Q: The target is a rubrerythrin diiron-binding domain-containing protein from unclassified Candidatus Aminicenantes, possibly just one domain of it: MNIPNFLNLATELETEISRLYEQIADASGDPPIGARLKSIANEEINHANTIRSGLKYFEGLPDLFAGATMDESELRTGLEEIRRFRRSLASGKVRLLDNLQKLLEFEKRYERVHISASMKITDPGLKQLFAGLAKGDQSHIENLKILIESLGGGA

The starting binder is: SRIEEIEERIRKYERSDDGEDRGFATFAWLLLEEVRQTDDPESREKTLDRMEKFLDLQEEENQ

A: Every structure and effect here is a computed prediction, with no binding measurements behind it.

Q: Is the binder swap L30Y, in helix 2, affinity-enhancing, affinity-reducing or neutral?

A: Affinity-enhancing, by prediction, so it becomes the incumbent. Leucine rests against target Q128 and L129. Tyrosine keeps both and adds T50 and G132, so its longer, flat side chain probably covers more surface in this setting.

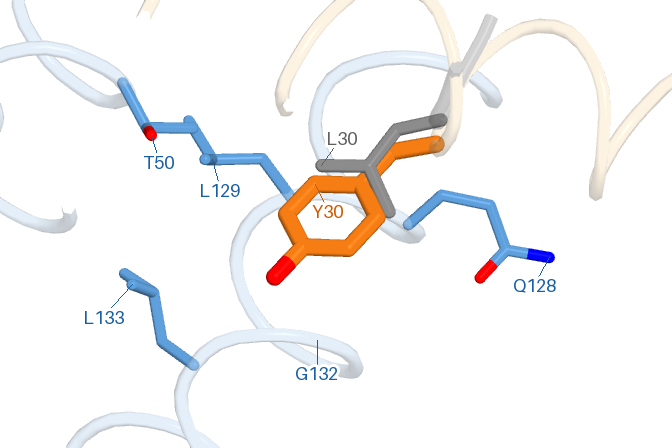
L30Y beside target T50, Q128, L129 and G132, with the old side chain gray, the new one orange and target residues blue. In every panel, a dashed line is a polar contact in that particular model; the text goes by what most predictions agree on, which may be fewer bonds.

Q: Would Y30K/E34L bind better or worse than the incumbent?

A: Worse; predicted binding drops. Lysine only grazes target Q128, giving up the ring's packing, while leucine at 34 meets target P124 as glutamate does. Binder Q37 also loses its hydrogen bond to target Q128. The missing ring is a plausible cause, but the two swaps are not separated.

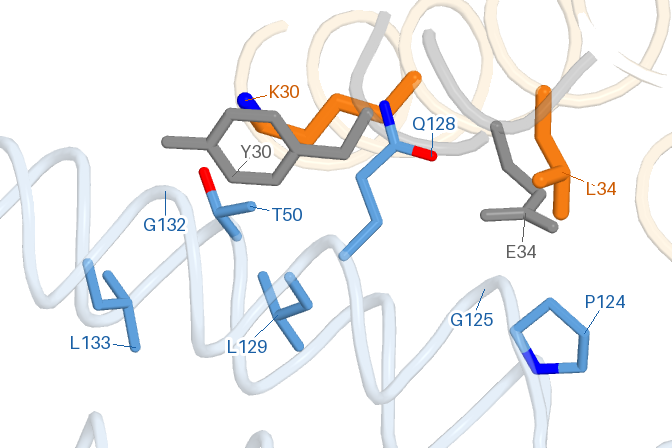
Y30K/E34L with target T50, P124, Q128 and L129.

Q: Any binding benefit from T26V?

A: None; it is a predicted liability. Valine trades this helix 2 residue's hydroxyl for a methyl and still touches target T50. However, binder Y30 loses target T50 and G132, and Q37 loses target Q128, suggesting that the hydroxyl helps seat the helix.

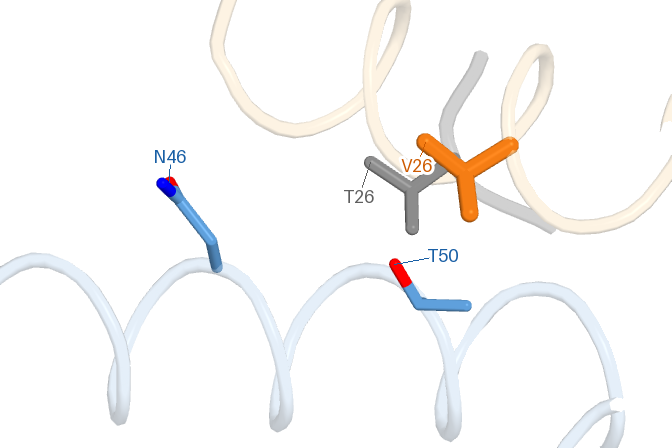
T26V with target N46 and T50.

Q: Is F27R a favourable change?

A: No, it is predicted to be very unfavourable. Phenylalanine, on helix 2, lies against target S53, G54, Y57 and L129. With arginine, no reliable bound arrangement emerges. A charged group probably cannot settle into this largely nonpolar patch.

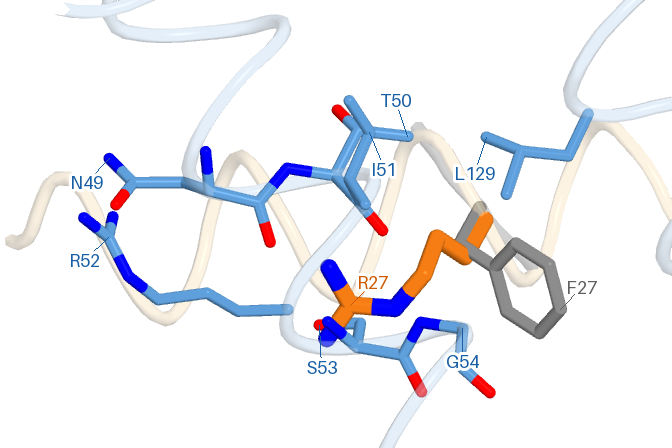
F27R laid onto the earlier design's pose, with target T50, S53, G54 and L129.

Q: Is R50E, in helix 3, a weaker or stronger partner?

A: Apparently neither, in the model, so the incumbent stays. Glutamate keeps arginine's packing with target Y57 and L61 but loses L64 and the salt bridge to D123. Helix 2 gains hydrogen bonds to target N46 and T50 while losing those to S53 and Q128, which may even things out.

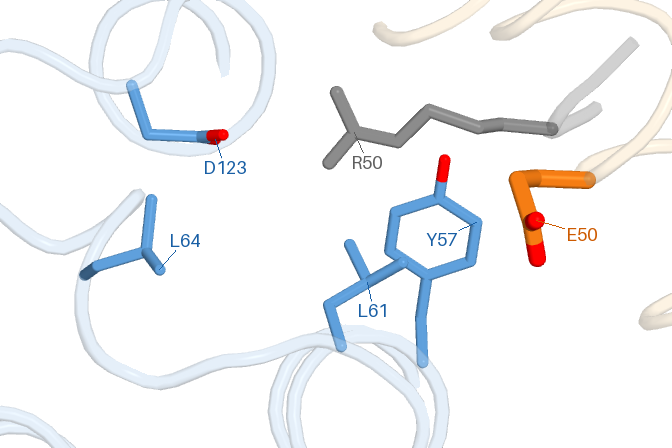
R50E with target Y57, L61, L64 and D123.

Q: How would you classify Y30L/E61K?

A: As affinity-reducing, by prediction. Leucine gives up target T50 and G132. On helix 3, the E61 salt bridge to target K56 becomes a close pair of positive charges, and binder R50 loses its bridge to target D123. Tyrosine's earlier advantage over leucine suggests that position 30 contributes; the repulsion may add to the cost.

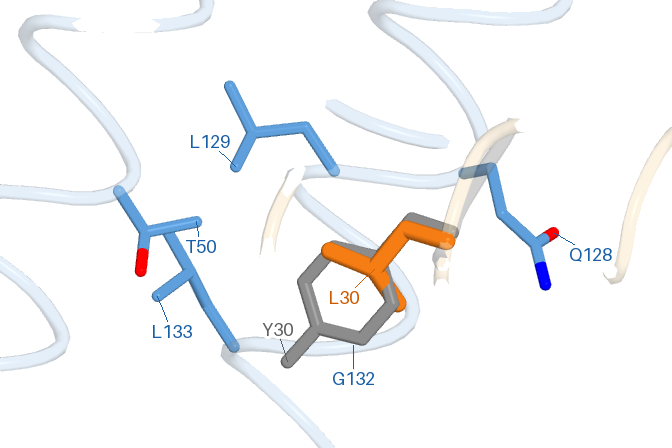
Y30L with target T50, Q128, L129 and G132.

Q: Would Y30T be worth ordering over the incumbent?

A: No; modelled binding is worse. Threonine retains target Q128 and L129 but falls short of T50 and G132. Binder Q37 and F54 also lose target Q128 and S53, respectively. This incumbent seems to benefit from the ring's reach.

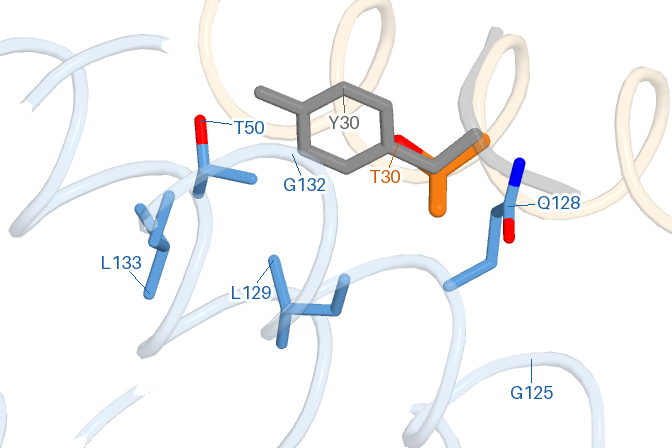
Y30T with target T50, Q128, L129 and G132.

Q: Does F24L bring any benefit?

A: No predicted benefit, no harm, and it is not kept. This helix 2 position hydrogen-bonds to target S53 through its backbone, which leucine does equally well. Binder F54 loses target S53 and E61 loses target K56, at no evident cost.

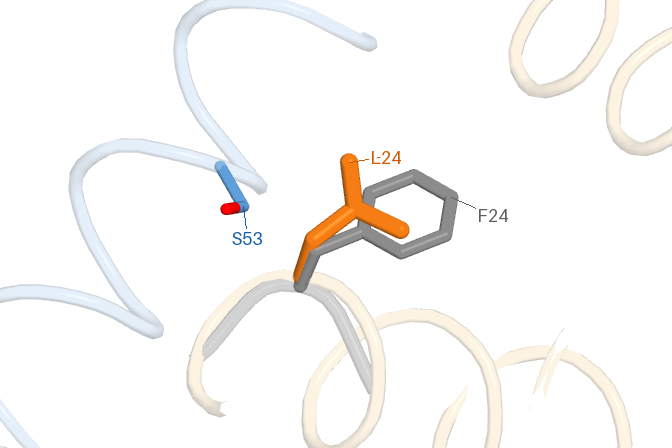
F24L with target S53.

Q: Could you say whether L57E is favourable?

A: Yes, it is predicted to be favourable and joins the incumbent. Neither side chain at this helix 3 position makes lasting contact with the target, and binder Q37 loses its hydrogen bond to target Q128. The contacts do not explain the gain.

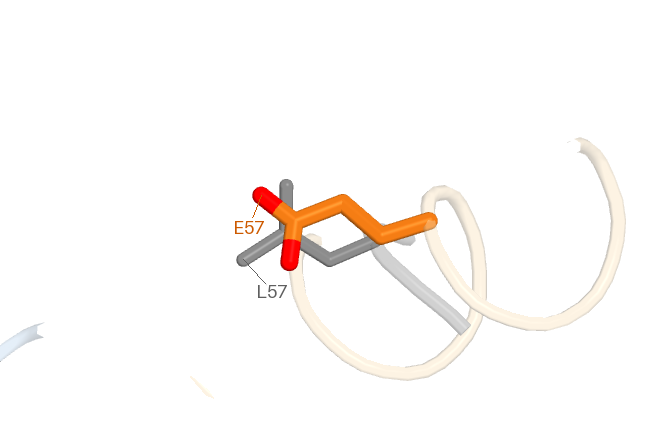
L57E, with no target residue near enough to draw.

Q: Does E20H make a weaker or stronger partner?

A: Neither, by prediction, so it is left out. Glutamate on helix 2 merely brushes target N49 and S53. Histidine lies against N49 and hydrogen-bonds to it, and binder Q37 regains target Q128. Such polar bonds may only replace bonds to water.

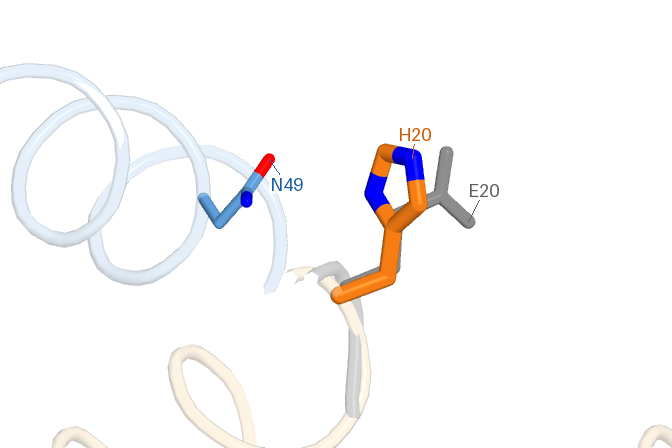
E20H with target N49.

Q: Is E8R enhancing, reducing or neutral?

A: Neutral in the model, and the incumbent stands. This helix 1 position has no stable target contact with either charge, which fits the lack of effect.

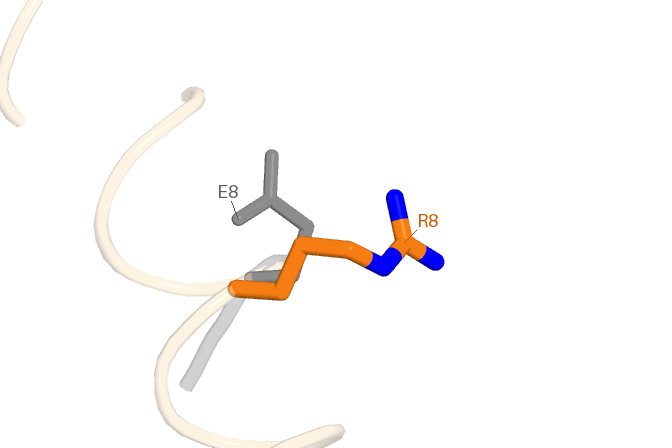
E8R, with no target residue within drawing range.

Q: Does F24D/L31K bind better or worse?

A: Better; predicted binding improves, and both swaps enter the incumbent. Aspartate keeps the backbone bond to target S53, replaces packing there with another hydrogen bond, and forms a salt bridge with target K56. Lysine, also on helix 2, keeps leucine's contact with target Y57, loses G125 and pairs with D123.

Around them, binder G23 gains a backbone bond to target S53, and Y30 shifts from target T50 and G132 toward G125. Binder E34 comes near the like-charged target D123, and E61 loses target K56. Complementary charges plausibly help, but neither swap can take the credit alone.

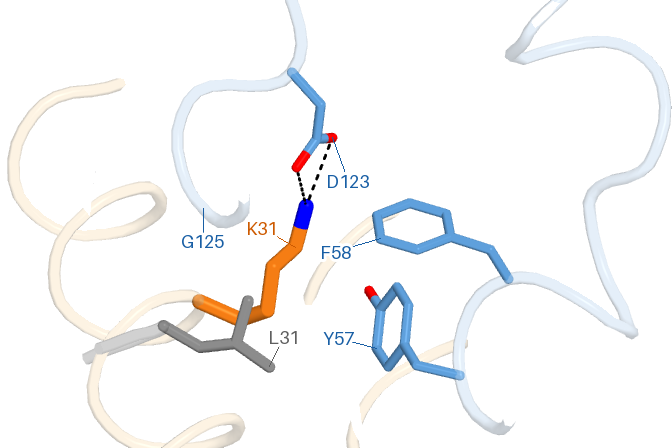
L31K with target Y57, F58, D123 and G125.

Q: Any gain from F27I?

A: None; the model makes it a liability. Phenylalanine now touches target S53, G54, Y57, F58, L126 and L129. Isoleucine keeps the first three and adds T50 but misses the rest, and binder G19 and G23 lose their backbone bonds to target N49 and S53. Being nonpolar seems insufficient without the ring's size and shape.

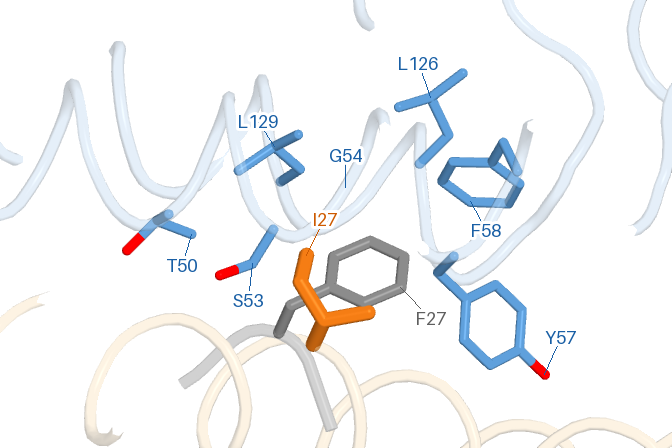
F27I with target S53, G54, Y57, F58, L126 and L129.

Q: Is Q58S favourable?

A: It is predicted to be neither favourable nor harmful, and is not adopted. Serine preserves glutamine's hydrogen bond from helix 3 to target K56, and binder E61 regains its salt bridge there. Either polar side chain seems adequate.

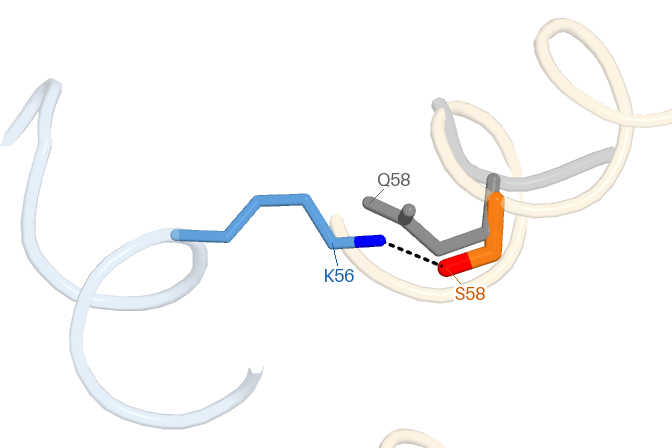
Q58S with target K56.

Q: Is F54A weaker or stronger?

A: Much weaker, the prediction says. Phenylalanine on helix 3 lies across target K56 and Y57, while alanine reaches only Y57. Binder R50 and Q58 both lose hydrogen bonds to target K56, so the ring probably supports this whole group of contacts.

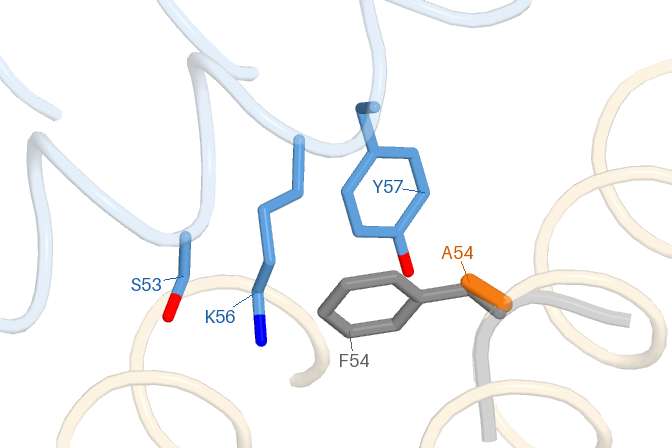
F54A with target S53, K56 and Y57.

Q: Which class does Y30V fall into?

A: Neutral, by prediction, so tyrosine stays. Valine keeps target G125 but loses Q128 and L129. Unlike the earlier small replacements, it is tolerated. Tyrosine has already left target T50 and G132 in this incumbent and may have less to contribute, though valine itself could also suit the site.

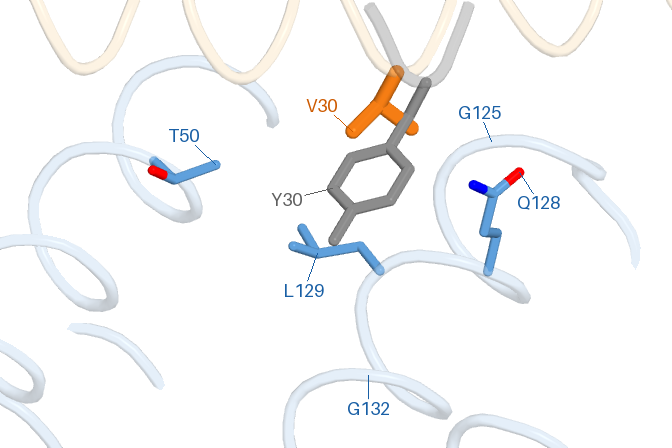
Y30V with target G125, Q128 and L129.

Q: Would D24N bind better or worse?

A: Neither; it is modelled as about the same, and aspartate remains. Asparagine keeps both hydrogen bonds to target S53 but has no charge to pair with K56. That salt bridge therefore looks dispensable here.

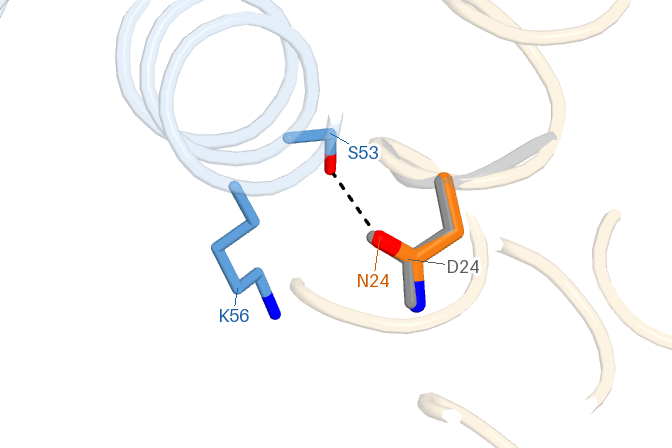
D24N with target S53 and K56.

Q: Any benefit from T47S?

A: None; it is a large predicted liability. Both residues at this helix 3 position scarcely reach target Y57. Binder Y30 loses target G125 and R50 loses its bond to the target K56 backbone, while E33 gains target Q128. Direct contacts do not explain so large a drop; threonine's methyl may help position the binder's helices.

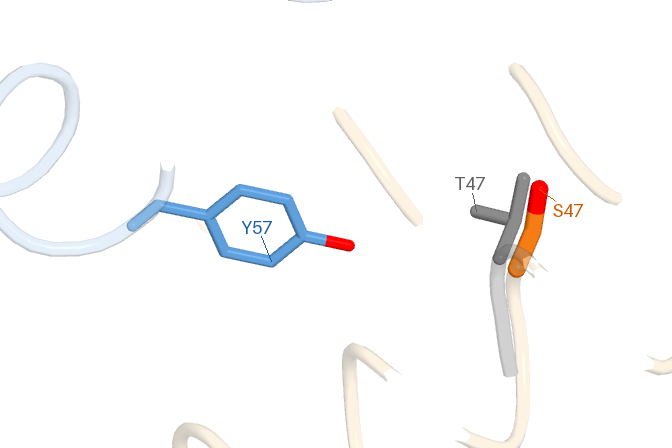
T47S with target Y57.

Q: Is K31N a favourable change?

A: It is predicted to be neutral, so lysine stays. Asparagine gives up target Y57 and the D123 salt bridge, instead touching Q128 and hydrogen-bonding to the G125 backbone. Binder F27 trades target F58 for G125, Y30 trades target G125 and Q128 for T50, and T26 bonds to target N46. The new contacts may offset those lost.

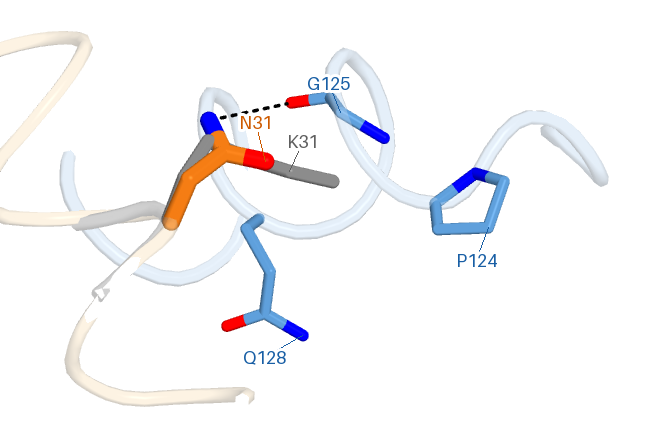
K31N with target P124, G125 and Q128, the old binder laid onto the new pose.

Q: Which design is best overall?

A: The one carrying F24D/L30Y/L31K/L57E, which is predicted to bind far better than the start, with a confidently modelled interface: SRIEEIEERIRKYERSDDGEDRGDATFAWYKLEEVRQTDDPESREKTLDRMEKFLDEQEEENQ

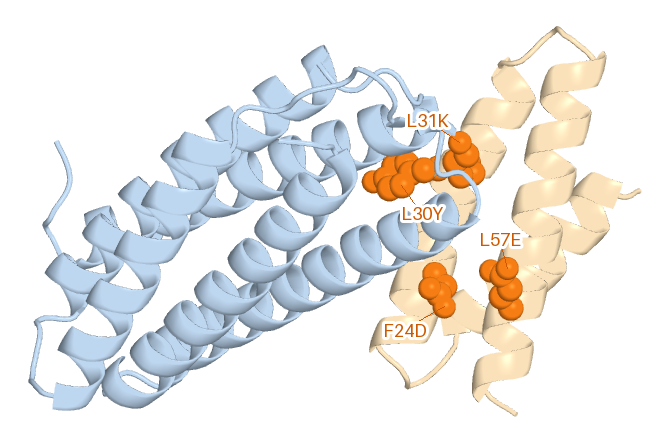
The final complex, with the target pale blue, the binder pale orange and side chains that differ from the start as orange spheres.

Q: What does this target want from a binder?

A: The predictions favour two aromatic anchors: binder F27 against the patch formed by target G54, Y57, F58, L126 and L129, and binder F54 across target K56 and Y57. They also favour threonine at binder positions 26 and 47, where even conservative swaps cost predicted affinity. Tyrosine at 30 helps near target Q128 and L129, although valine matches it once D24 and K31 are present.

Around that core, the models favour polar side chains at binder 24, facing target S53 and K56, and at 31, near target D123 and G125; either can lose its charge individually. Glutamate is preferred to leucine at binder 57 for reasons the contacts leave open, while 8, 20, 50 and 58 tolerate the swaps tried.

The predictions argue against charge or a smaller branched side chain at binder 27, removing the ring at 54 and trimming T47. Placing a positive charge beside target K56 is also suspect, though that is seen only in a double swap.